The binder covered a patch on a carrier domain-containing protein from Streptomyces, made up of a largely hydrophobic helix and a rim of mostly acidic residues. The target sequence used here may be just one domain of that protein.

Target sequence: MSTSATDLTSDSVRELLSDRKVFPGLPDDLGEDAELVLDSLGLVWLLHVVEERYGLVVEPTDEDIAGLTSLRRLTAYLRTEHLRTARKGGARDDA

Starting design, a 91-residue minibinder: SNPPLYMKLFIQEAKEKFPNEEFVRELDRLFAEFLKVEATGTEEAILDFMFSFVDSFVRLTKLYVSGDPELLAEFLHDAERFRDLIEALAN

This is the structural model for those sequences.
């Protein structure tokens, strides 16, 4: 079984965001299009957790980060990067 | 793990929140020094620099940001959160 971008859904990303190290005050009922303001430390913790759970290493540009303004946009970004990295063989090895 | 990205994001946010010219210049200097270490250093040297960076960040915060108590407290808390991340990376 391989890690798959289809495992990155709004629900699974919401679960990742609910980690107190990532977003300690995350609303329980955050809508997919609601404004999401993730500080830099929350973002780096999220990227660390994504790498640990999905083997996905992403390097968002400043433009990418500026676009991560909702749960929907964040989920789409992570899915796109996972697919792009997997096609280029950049995915983390889960031996 | 991606120490250069993590350093960049931490520093960028601090500069956005407190765009004082001297504070920004000091952070840019520290990031330039980090990149030199990252380019030639071992993983241990990189992590040691990141811990030292947190100490420097606390010092710069106390020096430049003390006129804004809420931001000062926020930056000190951010330094603790970043130190925790670095400890996780070292694990």
């Amino acid at each position: 079984m391989s890690t798959s971008a289809t495992d990155l859904t709004s629900d699974s990303v919401r679960e990742l965001l609910s980690d107190r190290k990532v977003f300690p005050g995350l609303p329980d009922d955050l809508g997919e299009d609601a404004e999401l303001v993730l500080d830099s430390l929350g973002l780096v913790w999220l990227l660390h957790v994504v790498e640990e759970r999905y083997g996905l290493v992403v390097e968002p540009t400043d433009e990418d980060i500026a676009g991560l303004t909702s749960l929907r946009r964040l989920t789409a970004y992570l899915r796109t990067e996972h697919l792009r990295t997997a096609r280029k063989g950049g995915a983390r090895d889960d031996a | 793990s991606n120490p250069p990205l993590y350093m960049k994001l931490f520093i960028q946010e601090a500069k956005e929140k407190f765009p004082n010219e001297e504070f920004v210049r000091e952070l840019d200097r520290l990031f330039a020094e980090f990149l030199k270490v990252e380019a030639t250093g071992t993983e241990e040297a990189i992590l040691d620099f990141m811990f030292s960076f947190v100490d420097s960040f606390v010092r710069l915060t106390k020096l430049y940001v003390s006129g804004d108590p809420e931001l000062l407290a926020e930056f000190l808390h951010d330094a603790e959160r970043f130190r925790d991340l670095i400890e996780a990376l070292a694990n």

Every structure and outcome described here was computed, and none was measured.

The target's helix presented S40, L41, L43, V44, W45 and H48, with D39, E51, E59, P60, D62 and I65 around it. The binder met this surface with its N-terminal loop, helix 1 and helix 4. Each mutant was built on the running best and compared with it.

## Mutant 1: L5->V

L5->V, in helix 1 of the binder, was predicted to impair binding. The leucine had rested against the target's loop residue P60, while valine kept no consistent contact with the target. Valine is a carbon shorter and favors helices less, so it probably lacked the reach and may also have weakened the start of the helix. The starting design remained the running best.

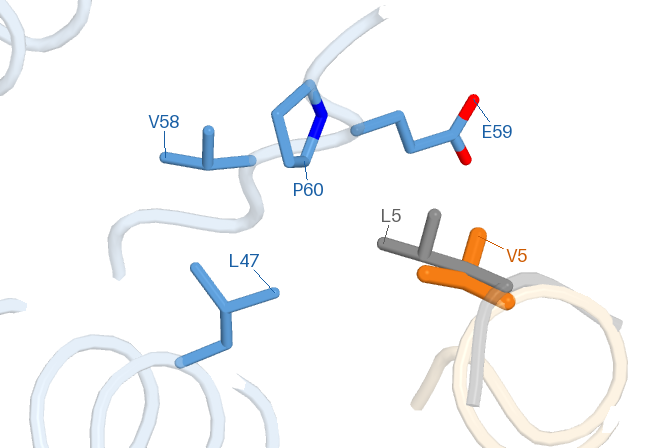
L5->V near the target's L47, V58, E59 and P60, with the old side chain in gray, the new one in orange and target residues in blue. Only one of the repeated predictions is pictured each time, with dashes for its possible hydrogen bonds; the text follows the consensus of the predictions, so the two can differ.

## Mutant 2: E13->I

With E13->I in helix 1, the mutant scored below the running best. The binder's glutamate had sat close to the negative charge of the target's D39, but it had also hydrogen bonded to the side chain and backbone of the target's S40. Isoleucine removed the like-charge pairing and merely leaned on S40. The binder's L5 also lost touch with P60, and its L9 with L43. The hydrogen bonds were apparently worth more than the repulsion cost, and the edit was dropped.

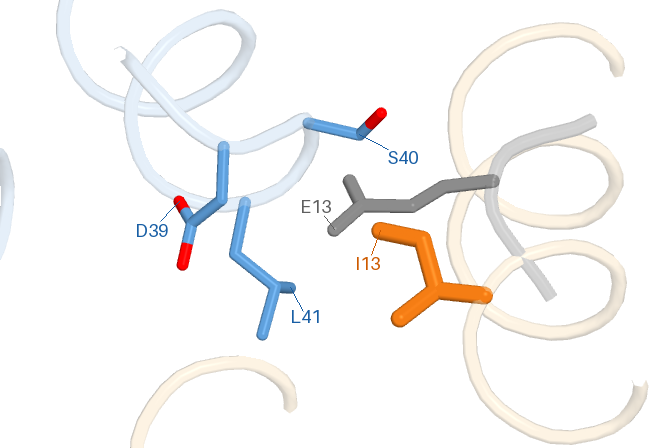
E13->I beside the target's D39, S40 and L41.

## Mutant 3: A88->D

A88->D, near the end of helix 4, was expected to enhance affinity. Alanine had touched only the target's W45. Aspartate kept that contact, reached the target's H48 and hydrogen bonded to it. A carboxylate is a natural partner for a histidine NH, which plausibly outweighed the nearby negative charge of the target's E52 and the loss of the contact between the binder's L5 and P60. This mutant became the running best.

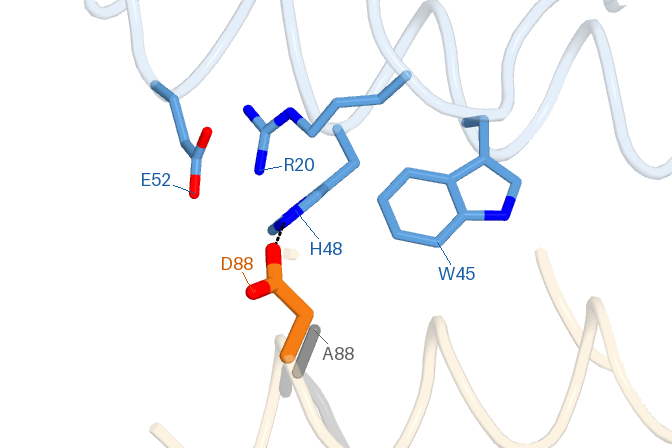
A88->D with the target's R20, W45, H48 and E52.

## Mutant 4: L85->F

The helix 4 edit L85->F was predicted to improve binding. Both residues lay against the target's V44, W45 and H48, so the partners did not change. The likely gain was in fit, since a flat ring offers a broader nonpolar face to a valine and two aromatic neighbors. It came even though hydrogen bonds involving backbone atoms disappeared between the binder's L9 and S40, and between its R81 and the target's K21 and W45. F85 was carried forward with D88.

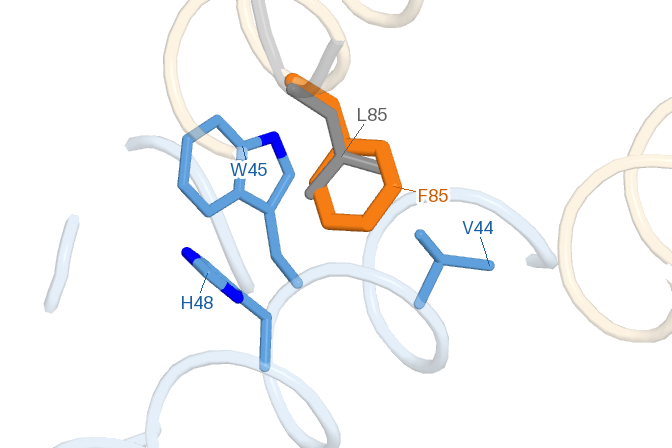
L85->F against the target's V44, W45 and H48.

## Mutant 5: F85->Q + D88->Y

Together in helix 4, F85->Q + D88->Y scored far below the running best. Glutamine lay against the target's L41, V44 and W45 and hydrogen bonded to the L41 backbone, but no longer reached H48. Tyrosine touched W45 and H48 and exchanged the hydrogen bond to H48 for one to the target's E52. The binder's L9 also came away from V44.

Putting an amide on a hydrophobic patch could have been costly, as could giving up the aspartate-histidine pairing. The blame could not be divided between the edits, and neither was kept.

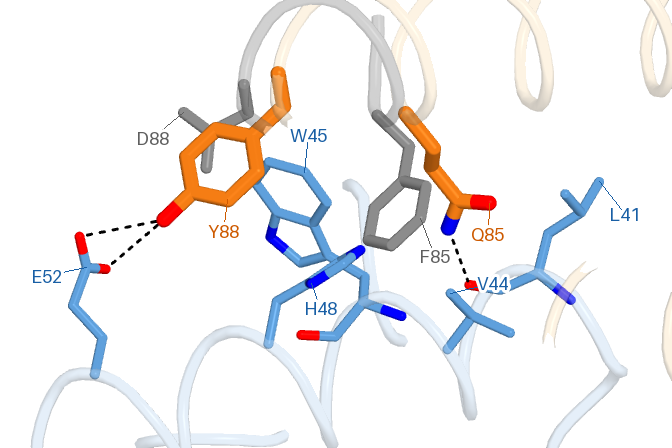
F85->Q + D88->Y with the target's L41, V44, W45, H48 and E52.

## Mutant 6: D78->K + F85->W

Another helix 4 pair, D78->K + F85->W, was expected to reduce affinity sharply. Before the change, the binder's D78 had touched the target's L41, and F85 had covered V44, W45 and H48. The mutant could not be placed reliably on the target, so there were no new contacts to interpret. This pair alone could not show whether the charge reversal, the larger ring or both were responsible. The running best was unchanged.

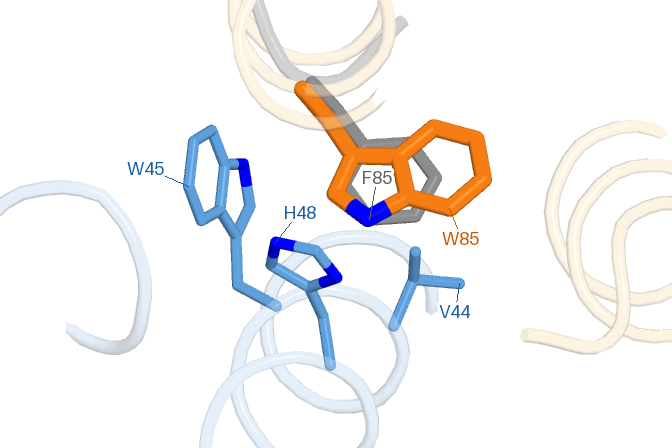
The F85->W edit with the target's V44, W45 and H48.

## Mutant 7: F82->V

F82->V, also in helix 4, was expected to hurt. Valine still touched the target's L41, as phenylalanine had, so no lost partner explained the result. The smaller side chain may have covered the leucine less fully or left a gap in the binder's own packing. F82 stayed.

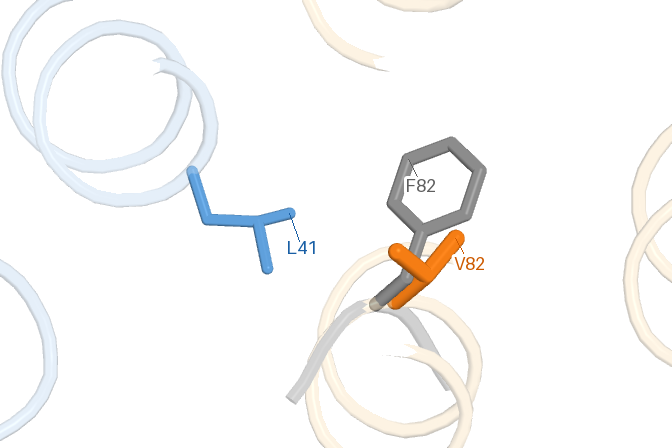
F82->V next to the target's L41.

## Mutant 8: D84->Q

D84->Q scored about level with the running best. At this helix 4 position, aspartate and glutamine each only grazed the target's W45. A residue so far toward the edge probably had little to gain or lose from shedding its charge and growing by a carbon. The edit was not adopted.

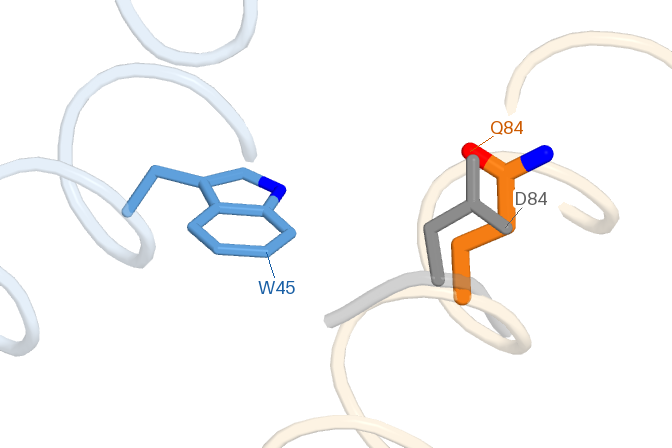
D84->Q near the target's W45.

## Mutant 9: E13->H

Back in helix 1, E13->H was predicted to impair binding severely. Histidine touched the target's S40 but made none of the glutamate's hydrogen bonds to its side chain or backbone. As with isoleucine, removing the negative charge near the target's D39 did not compensate. Histidine can form hydrogen bonds, but its rigid ring presumably could not put an acceptor where the carboxylate had been. E13 was retained.

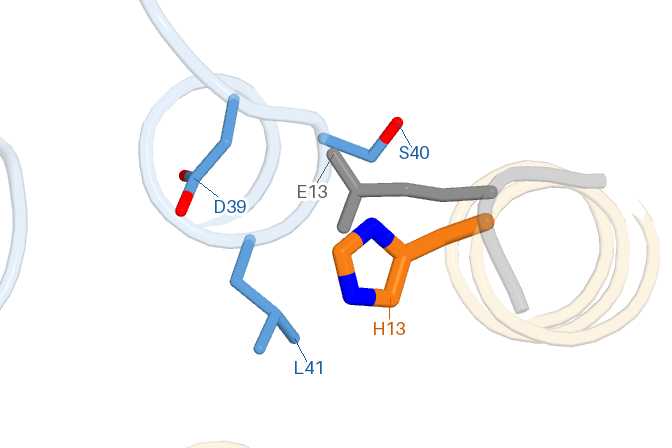
E13->H beside the target's D39, S40 and L41.

## Mutant 10: F85->Y

F85->Y added only a hydroxyl to helix 4, and the mutant scored far below the running best. Tyrosine met the same target residues, V44, W45 and H48. Elsewhere, the binder's Y6 gained contact with the target's L47, and its R81 regained a hydrogen bond to the K21 backbone, so the contacts did not account for the drop. One possibility was that the hydroxyl crowded the site or was buried without a partner. The running best kept F85.

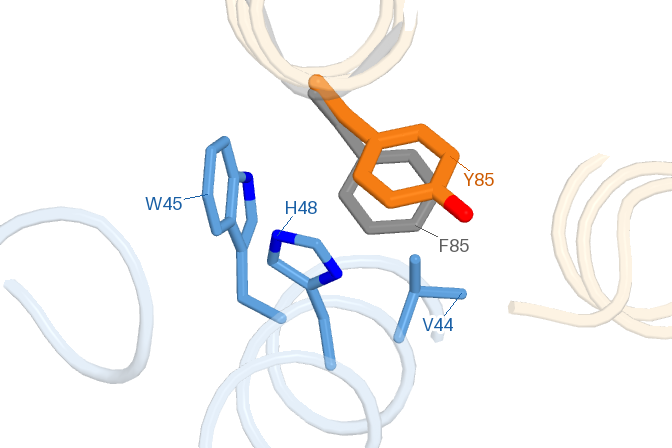
F85->Y against the target's V44, W45 and H48.

## Mutant 11: R81->V

Affinity was expected to fall with R81->V in helix 4. The binder's arginine had done two jobs, lying against the target's L41 and forming a salt bridge with its D39. Valine preserved only the L41 contact. Arginine likely suited this boundary because its long aliphatic stem could meet the leucine while its charged tip met the acid. The edit was discarded.

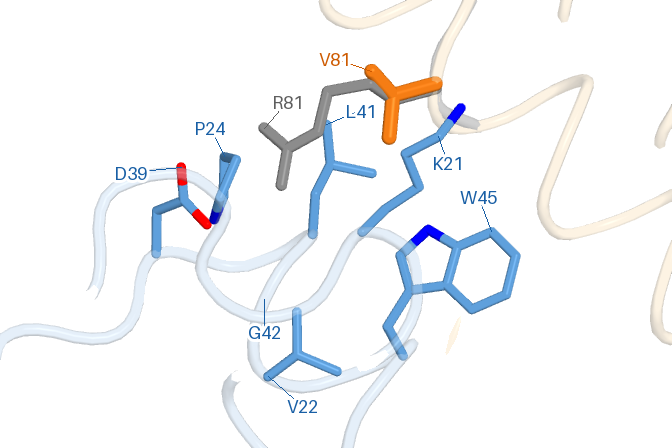
R81->V with the target's K21, V22, P24, D39, L41, G42 and W45.

## Mutant 12: F85->W

On its own, F85->W was predicted to impair binding greatly. Phenylalanine had sat on the target's V44, W45 and H48, but the tryptophan mutant had no dependable docked arrangement. This edit was therefore enough to produce a drop like that of mutant 6, leaving the effect of D78->K unknown. Taken with leucine, tyrosine and the paired glutamine edit, it suggested a nonpolar site with room for a phenyl ring and little more. F85 remained.

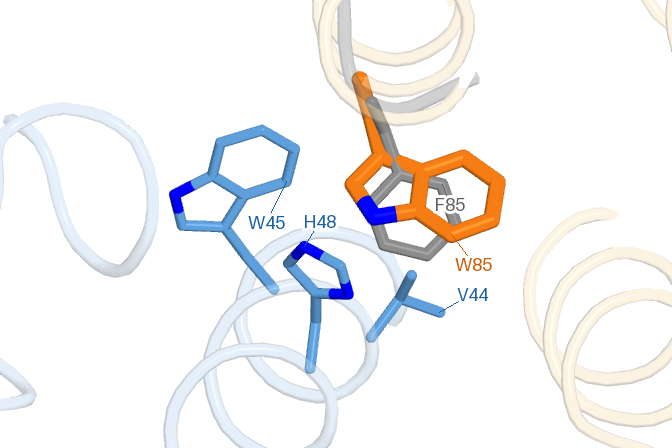
F85->W with the target's V44, W45 and H48.

## Mutant 13: L5->F + L9->F

The helix 1 pair L5->F + L9->F was expected to hurt badly. At binder position 5, the leucine's on-and-off contact with P60 grew to include the target's L47 and E59. At position 9, phenylalanine kept the target's L43 but traded V44 for I65. The salt bridge from the binder's K8 to the target's D62 also disappeared.

Two bulky rings a turn apart may have shifted the helix, although neither edit was tested alone. Touching more target residues did not bring a better prediction, and both leucines stayed.

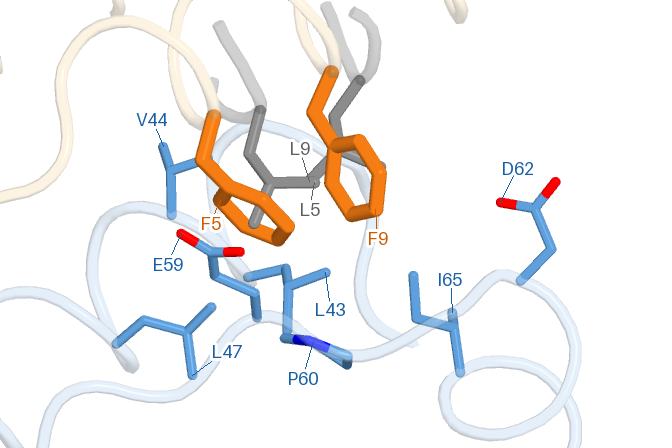
L5->F + L9->F among the target's L43, V44, L47, E59, P60, D62 and I65.

## Mutant 14: K8->Y + Q12->R

K8->Y + Q12->R, both in helix 1, scored above the running best. The binder's K8 had formed a salt bridge with the target's D62, while Q12 had made no lasting contact. In the mutant, R12 took over the salt bridge, Y8 hydrogen bonded to the same aspartate, and both lay against it.

Engaging the carboxylate from successive helical turns probably held it more snugly than a lone flexible lysine had. The credit belonged to the pair, which joined F85 and D88 in the running best.

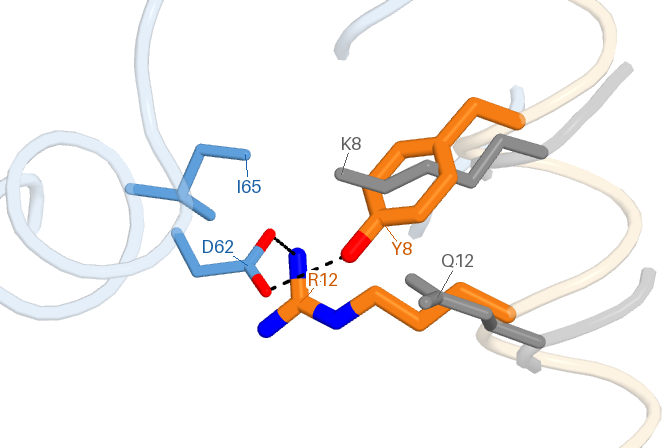
K8->Y + Q12->R with the target's D62 and I65.

## Mutant 15: N2->Y

In the binder's N-terminal loop, N2->Y was expected to reduce affinity. Asparagine had hydrogen bonded to the target's E59. Tyrosine lay against V57 and E59 without making that bond. At this polar edge, a short, well-placed amide seemed more useful than extra surface contact, and N2 was kept.

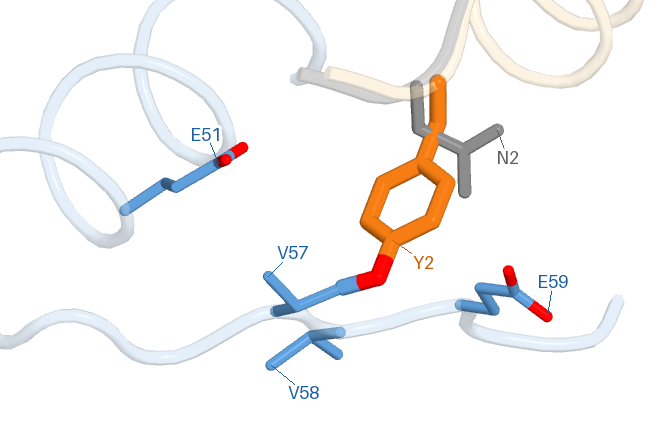
N2->Y near the target's E51, V57, V58 and E59.

## Mutant 16: E13->T

The helix 1 edit E13->T scored far below the running best. Threonine still touched the target's S40 and hydrogen bonded to it, but lost the bond to the S40 backbone and the contact with D39. Isoleucine and histidine had lacked that backbone bond too, which suggested that glutamate's reach and acceptor geometry mattered. The contacts did not explain why threonine and histidine suffered larger drops than isoleucine. The edit was not kept.

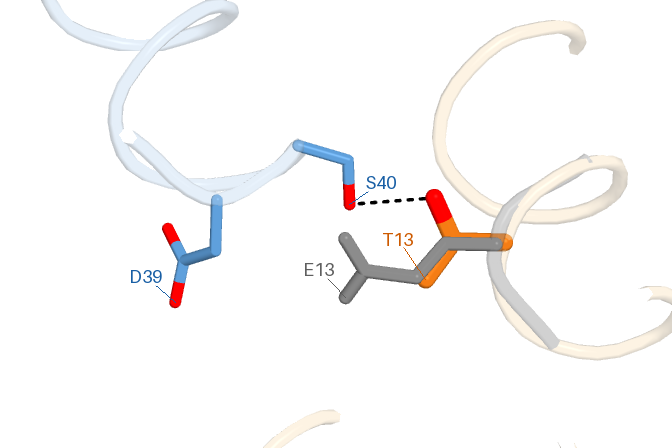
E13->T beside the target's D39 and S40.

## The resulting design

The overall best was mutant 14, carrying K8->Y + Q12->R + L85->F + A88->D. It scored far above the starting design, and its interface was predicted with confidence.

Final sequence: SNPPLYMYLFIREAKEKFPNEEFVRELDRLFAEFLKVEATGTEEAILDFMFSFVDSFVRLTKLYVSGDPELLAEFLHDAERFRDFIEDLAN

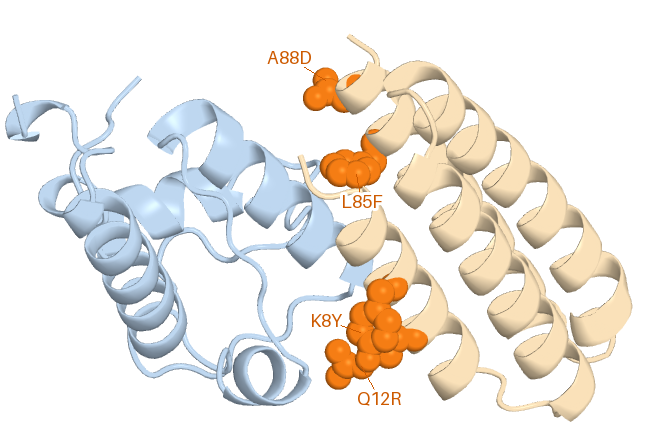
The whole final complex, with the target in pale blue, the binder in pale orange and the side chains that differ from the start as orange spheres.

## What this target wanted

The predictions favored close-fitting nonpolar side chains over the target's helix. Phenylalanine did best at binder position 85, on V44, W45 and H48, and was preferred to valine at 82, on L41. The binder's L9 covered L43 and V44, supported by Y6 on V44, F10 on L41 and L89 on H48, though those last three were never varied.

Around that center, the predictions favored specific polar partners on the binder: glutamate at 13 for the side chain and backbone of S40, arginine at 81 for D39, aspartate at 88 for H48, asparagine at 2 for E59, and tyrosine at 8 with arginine at 12 for D62. Position 84 tolerated the one change tried.

They argued against tyrosine or tryptophan at 85, glutamine there combined with tyrosine at 88, valine at 5, 81 or 82, and phenylalanines at 5 and 9 together. They also disfavored giving up a well-placed hydrogen bond just to add bulk or remove a like-charge pairing.